The target is a type II toxin-antitoxin system RelE/ParE family toxin from Stenotrophomonas, possibly a single domain of it: MGKKNKASKKGADKVGTAKKSQPVREFAFHGSAQDDLSDLPENIRDRFSVALTAVQHGLEPTIAFRHLHVSKGKSAIELKINGRPAYRVVYTTKRPGKVDVVYAGKKTAQGTDTAMMETVEKRLSNL

The starting binder is a nanobody (VHH) of 123 residues: QVQLQESGGGLVQAGGSLRLTCALSERDLSIVTLGWFRQPPGKEREFVASLVWFSSITHYTDSVKGRFTISRDNAENTLYLQMNSLKTEDTAVYYCAASNLLDPTRPEGFAYWGQGTQVTVSS

The predicted pose of the binder on its target:
Amino acid sequence: MGKKNKASKKGADKVGTAKKSQPVREFAFHGSAQDDLSDLPENIRDRFSVALTAVQHGLEPTIAFRHLHVSKGKSAIELKINGRPAYRVVYTTKRPGKVDVVYAGKKTAQGTDTAMMETVEKRLSNL
Amino acid sequence: QVQLQESGGGLVQAGGSLRLTCALSERDLSIVTLGWFRQPPGKEREFVASLVWFSSITHYTDSVKGRFTISRDNAENTLYLQMNSLKTEDTAVYYCAASNLLDPTRPEGFAYWGQGTQVTVSS
């Protein structure tokens, strides 16, 4: 029961879409998150910065991410740069007009998901 | 509230160099971008350079690329603009600015401003 996708084609598509002025989100870094991000290797900081810029403008991040479900129905987004080592940044956009960054760090070989999630839950509860 | 104070302006001959300094009165965790603007005589304030506090990403207006370098010192809470190969067209009041946005290039994207420092380049 597939639907065929119809290309409509008189070539009257919109080109040069009118861009409306939209408020961009402001960053708020919580706890040590900004300093922790600053301590990451240069190429890693730059990749996270590009992804966070997209988020600030209301777009999906430009690198791998997943949704985190935190206690009490809270949610956040985890940005992922995989490798050895791997790196994580966690943010939420639940507050209007904000990108709240609540975690940045390196994943260690000992599995830091528990420590990360404890930090994330604590900082989100303060929002 | 953070305050910004520029210093290092002055009179210099064309081809010369100056280094501007911007001292930030405190570390404000909501600030993510620092920048320099300038206002030439009789003109509106225009973008010169910016950097993202926690990364190596910088931006420069075309007329200063290769001549000006923006940098920062976290321990001193200080922003710099190294200006080399100065031209008379670089004559302006230079302003330090700070933003809560990662990529602003217009004055409206900057929330905090210094008082300015005069740079005069003579021929």

The site on the target comprises strand residues E26 to F29, loop residues V24, R25 and G31, and helical residues between Q34 and Q56. It mixes hydrophobic side chains (F27, F29, L37, L52) with charged ones (D35, E42, R45, D46). Both chains are numbered sequentially, without an antibody numbering scheme.

Every structure and binding outcome described here is computed rather than measured. The starting design, which is the initial running best, cannot be placed reliably on the target.

If F54→Y is engineered into the binder's CDR2, the target is predicted to find it a looser partner. The mutation adds a hydroxyl to an aromatic ring. Neither form settles into a dependable position, so no contact accounts for the loss, and F54 stays.

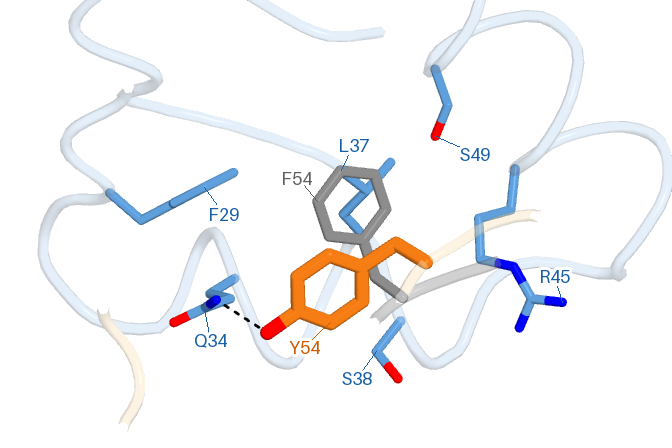
F54→Y near target F29, Q34, L37, S38, R45 and S49, with the old side chain gray, the new one orange and target residues blue. Each close-up shows one of several predicted models, with close polar atoms joined by dashes; the text goes by what most predictions agree on, which may be fewer bonds.

If S55→Y is introduced in CDR2, the predicted verdict for binding is impairment. A bulky aromatic replaces a small polar side chain, and the binder's placement remains unresolved. The serine is kept.

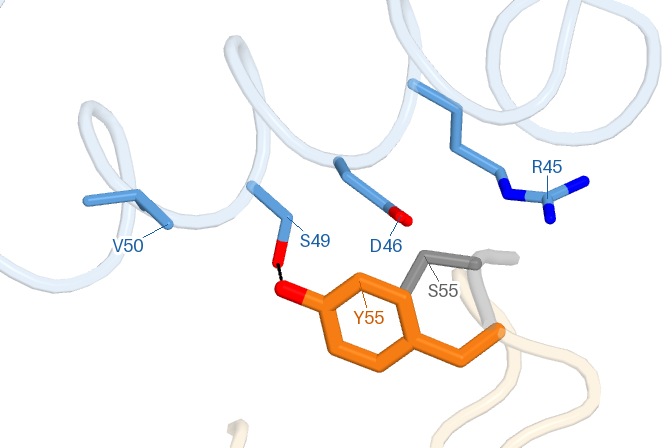
S55→Y with target R45, D46, S49 and V50.

Computationally, the binder carrying R27→F in CDR1 binds comparably to the running best. Trading a positive charge for a hydrophobic ring leaves the complex undefined, so the tie says little about this position. The mutation is not adopted.

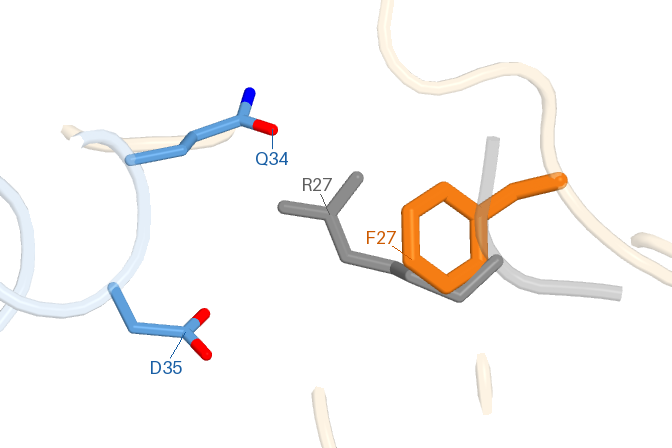
R27→F with target Q34 and D35.

Against the target, the S55→R form is predicted to perform worse than the running best. Arginine could in principle pair with an acidic target residue, but no reliable interface forms, and the mutation is dropped.

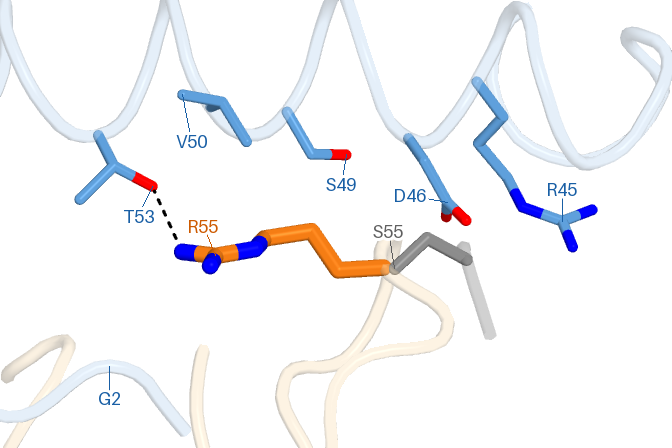
S55→R with target G2, R45, D46, S49, V50 and T53.

With S55→W + I57→Y, the binder is expected to bind less tightly. Two large aromatics in CDR2 offer more surface to bury, yet the binder still finds no clear seat. Their effects cannot be separated, and neither is retained.

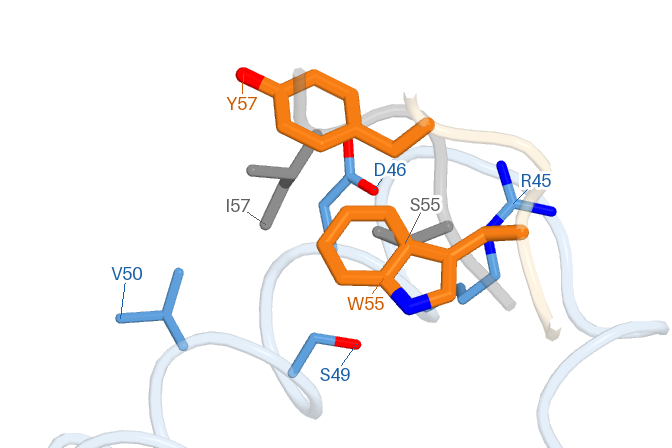
S55→W + I57→Y with target R45, D46, S49 and V50.

If S55→F + S56→L is engineered into CDR2, the target is predicted to find the binder a looser partner. The pair replaces two hydroxyls with larger hydrophobic groups without establishing a trustworthy binding mode. Both serines stay.

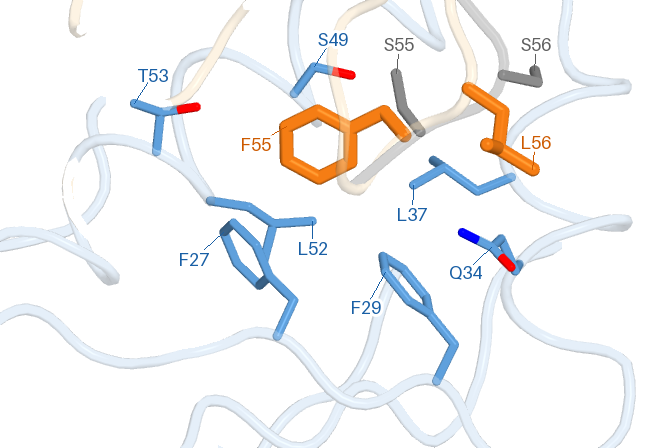
S55→F + S56→L with target F27, F29, Q34, L37, S49, L52 and T53, the old binder laid onto the new pose.

If F54→V is introduced, the computed verdict is impairment. Valine keeps the hydrophobic character but gives up the ring and much of its reach. With the orientation uncertain in both forms, the cause is open, and phenylalanine remains.

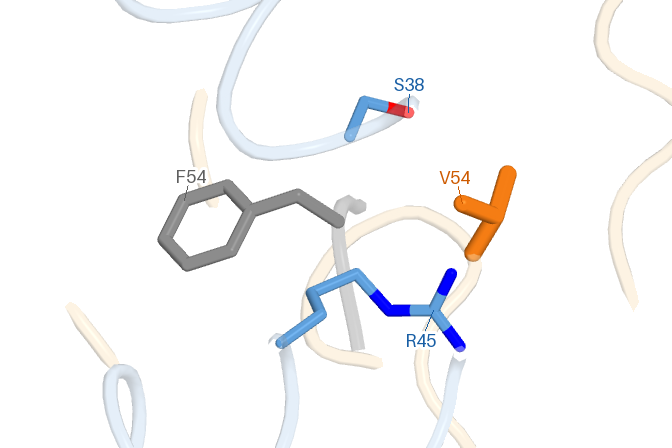
F54→V with target S38 and R45, the old binder laid onto the new pose.

Computationally, the binder carrying F54→Y + S55→E binds unfavorably compared with the running best. The tyrosine already fares worse alone, and an acid beside it neither rescues it nor fixes the binder in place. The pair is discarded.

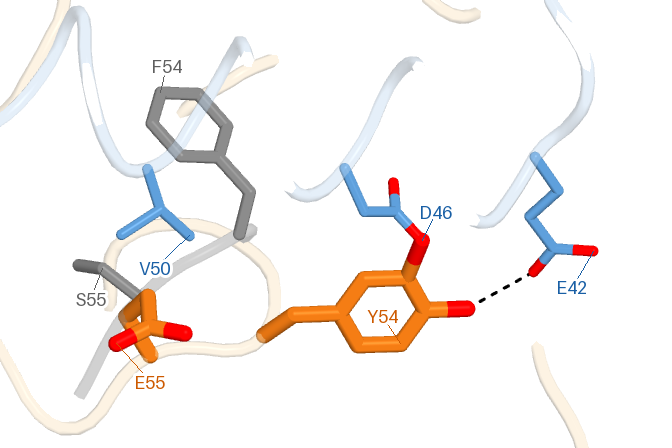
F54→Y + S55→E with target E42, D46 and V50, the old binder laid onto the new pose.

Against the target, the S55→T + L101→D form is modelled as performing worse than the running best. The CDR2 mutation adds only a methyl group, whereas the CDR3 mutation turns a hydrophobic residue into an acid. No dependable contacts show which matters, and both are left behind.

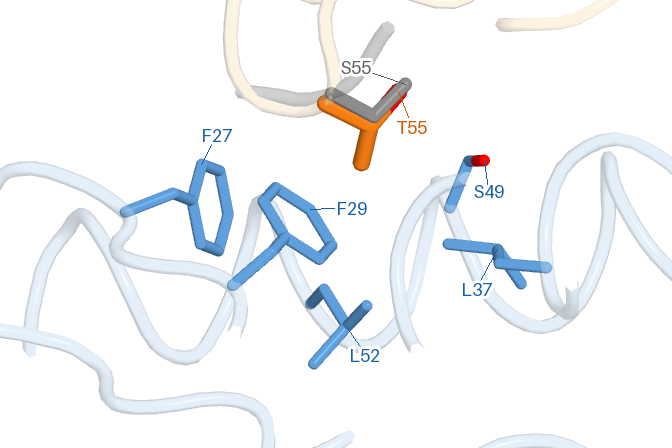
S55→T with target F27, F29, L37, S49 and L52, the old binder laid onto the new pose.

With S56→I + L102→E, the binder is expected to bind less tightly. CDR2 loses a hydroxyl while CDR3 trades a leucine for a negative charge. The complex stays ill defined, and neither mutation is carried forward.

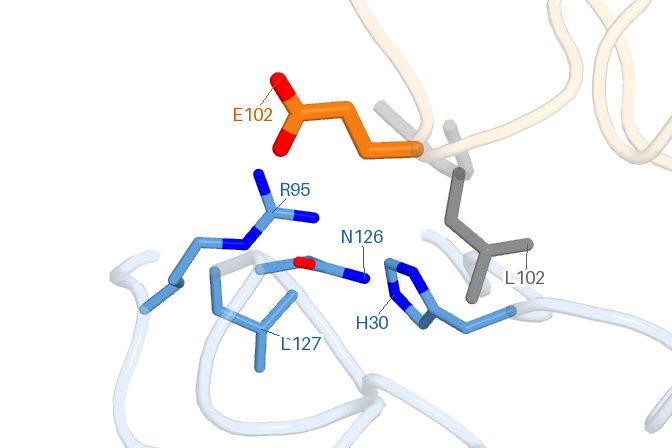
L102→E with target H30, R95, N126 and L127, the old binder laid onto the new pose.

If I57→E is engineered into CDR2, the target is predicted to find the binder a looser partner. An added acid may suit this partly acidic site poorly, though there is no reliable structure to support that inference. I57 stays.

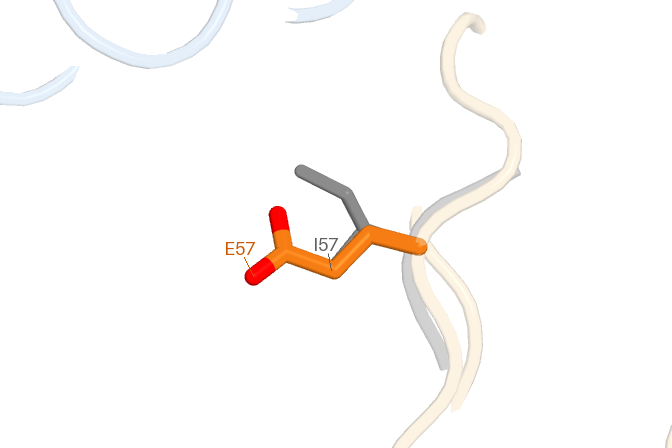
I57→E, the old binder laid onto the new pose, with no target residue close enough to draw.

If S55→F + N100→H is introduced, the predicted verdict is impairment. Rings enter both CDR2 and CDR3, and docking remains uncertain. Every variant so far that enlarges S55 fares worse, but this pair does not isolate that effect, and it is set aside.

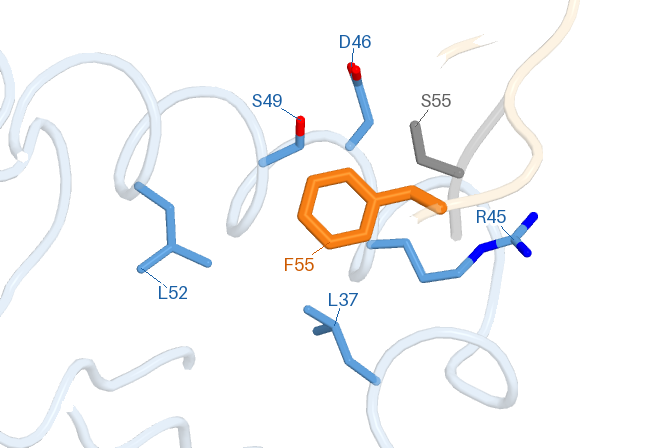
S55→F with target L37, R45, D46, S49 and L52.

Computationally, the binder carrying D103→N in CDR3 binds far more favorably than the running best, and takes its place. The mutation removes a negative charge while preserving size, and the binder now adopts a well-defined position. N103 itself only grazes target T53, too little to explain so large a gain. One possibility is that the aspartate is costly to bury near the target, whereas a neutral amide lets the loop settle.

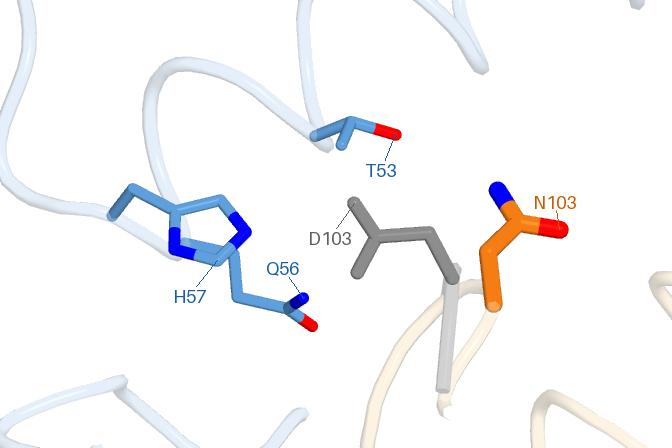
D103→N with target T53, Q56 and H57.

Against the target, the F54→A form is predicted to perform far worse than the running best. In the running best, binder F54 nestles against target F29, Q34, L37, S38, S49 and L52, and makes a backbone hydrogen bond with target R45. With alanine, the defined binding mode disappears. The ring appears to anchor CDR2 in a largely hydrophobic patch that a methyl group cannot fill, which also fits the earlier result with valine. F54 is retained.

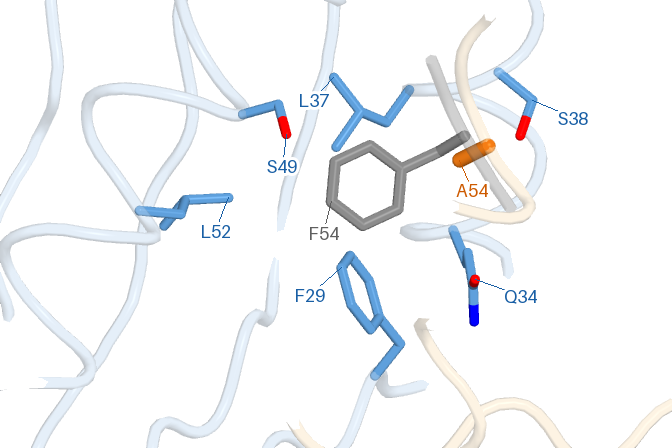
F54→A with target F29, Q34, L37, S38, S49 and L52, the variant laid onto the earlier design's pose.

With N100→A + P104→A in CDR3, the binder is expected to bind more tightly, and the pair joins D103→N in the running best. Like the asparagine before it, binder A100 rests against target E26 and pairs backbone to backbone with target F27, an interaction that needs no particular side chain. Position 104 has no persistent target contact in either form.

The differences lie elsewhere. Binder R27 gains a hydrogen bond to target Q34, and binder N103 gains one to target T53. Target Q34 meanwhile loses its backbone hydrogen bond with binder L29 and its packing with binder F54. Removing the proline's constraint or trimming the asparagine may let the loops seat differently, but neither mutation can be credited alone.

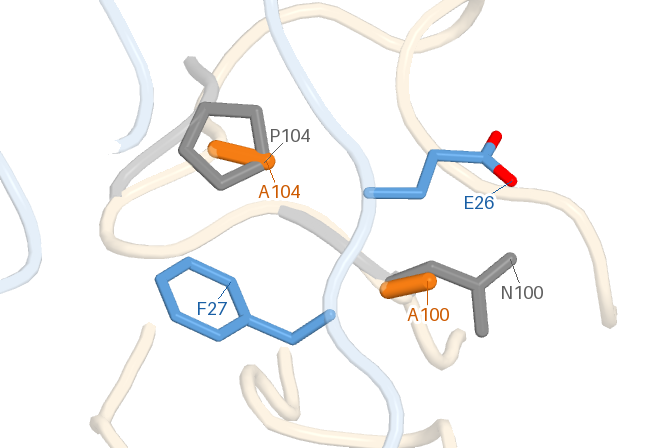
N100→A + P104→A with target E26 and F27.

If G109→E is engineered into CDR3, the target is predicted to find the binder a tighter partner, and the mutation enters the running best. Neither residue has a lasting contact with the target, so the contacts do not explain the gain. Replacing a flexible glycine may steady the loop.

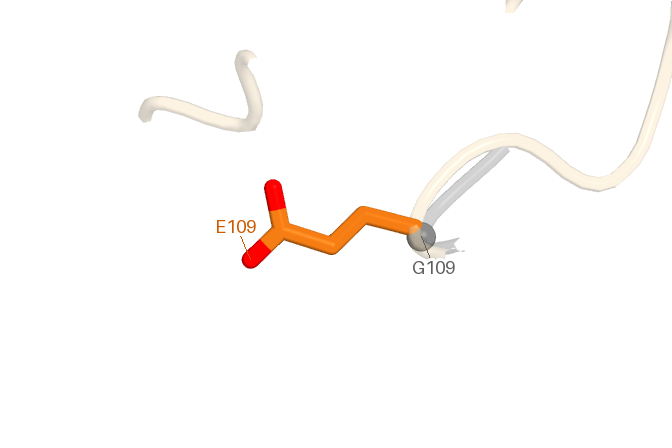
G109→E, with no target residue close enough to draw.

If F54→K is introduced, the predicted verdict is severe impairment. Binder F54 lies against target F29, L37, S38, S49 and L52 and keeps its backbone hydrogen bond with target R45, whereas the lysine variant has no reliable placement. A flexible, charged side chain is probably a poor match for a patch that accommodates a flat, nonpolar ring. F54 stays.

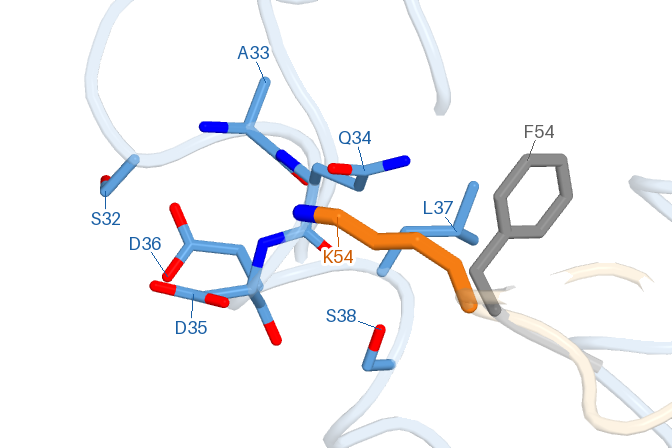
F54→K with target S32, A33, Q34, D35, D36, L37 and S38, the variant laid onto the earlier design's pose.

The best design overall carries N100→A + D103→N + P104→A + G109→E. It has a confidently modelled interface and is predicted to bind far better than the start: QVQLQESGGGLVQAGGSLRLTCALSERDLSIVTLGWFRQPPGKEREFVASLVWFSSITHYTDSVKGRFTISRDNAENTLYLQMNSLKTEDTAVYYCAASALLNATRPEEFAYWGQGTQVTVSS

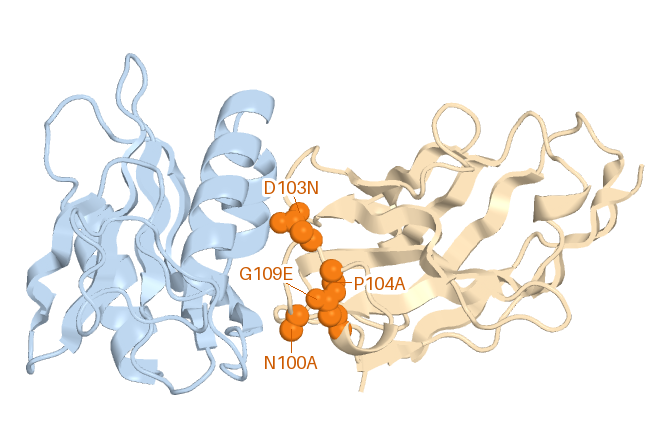
The final complex, with the target pale blue, the binder pale orange and the side chains that differ from the start as orange spheres.

The predictions favor a binder that covers this target's hydrophobic patch and hydrogen-bonds to its strand. Phenylalanine at binder position 54 is the best-supported anchor, lying against target F29, L37 and L52. In the modelled complex, binder L29, V32 and L102 extend the nonpolar cover over target F27, F29 and L52, and binder L101 meets target V24, E26 and Q56. Binder L29 and A100 pair through their backbones with target F29 and F27, respectively, and a small side chain suffices at 100.

Around this core, the predictions favor a neutral amide at binder 103, hydrogen-bonded to target T53. Small polar residues suit binder 55 and 56, where S55 lies against target R45 and D46, and S56 hydrogen-bonds to target E42 and D46. Binder R27 forms a salt bridge with target D35, although its importance is untested in the settled complex. Alanine at binder 104, tried only together with A100, and glutamate at 109 are favored without lasting target contacts.

The clearest choices to avoid are alanine or lysine at binder 54 and aspartate at 103. The predictions also disfavor tyrosine or valine at 54, bulky residues at 55 and an acid at 57, but those comparisons involve only binders with uncertain placement. The evidence against acids at 101 and 102 is weaker still, because each also comes paired with another mutation.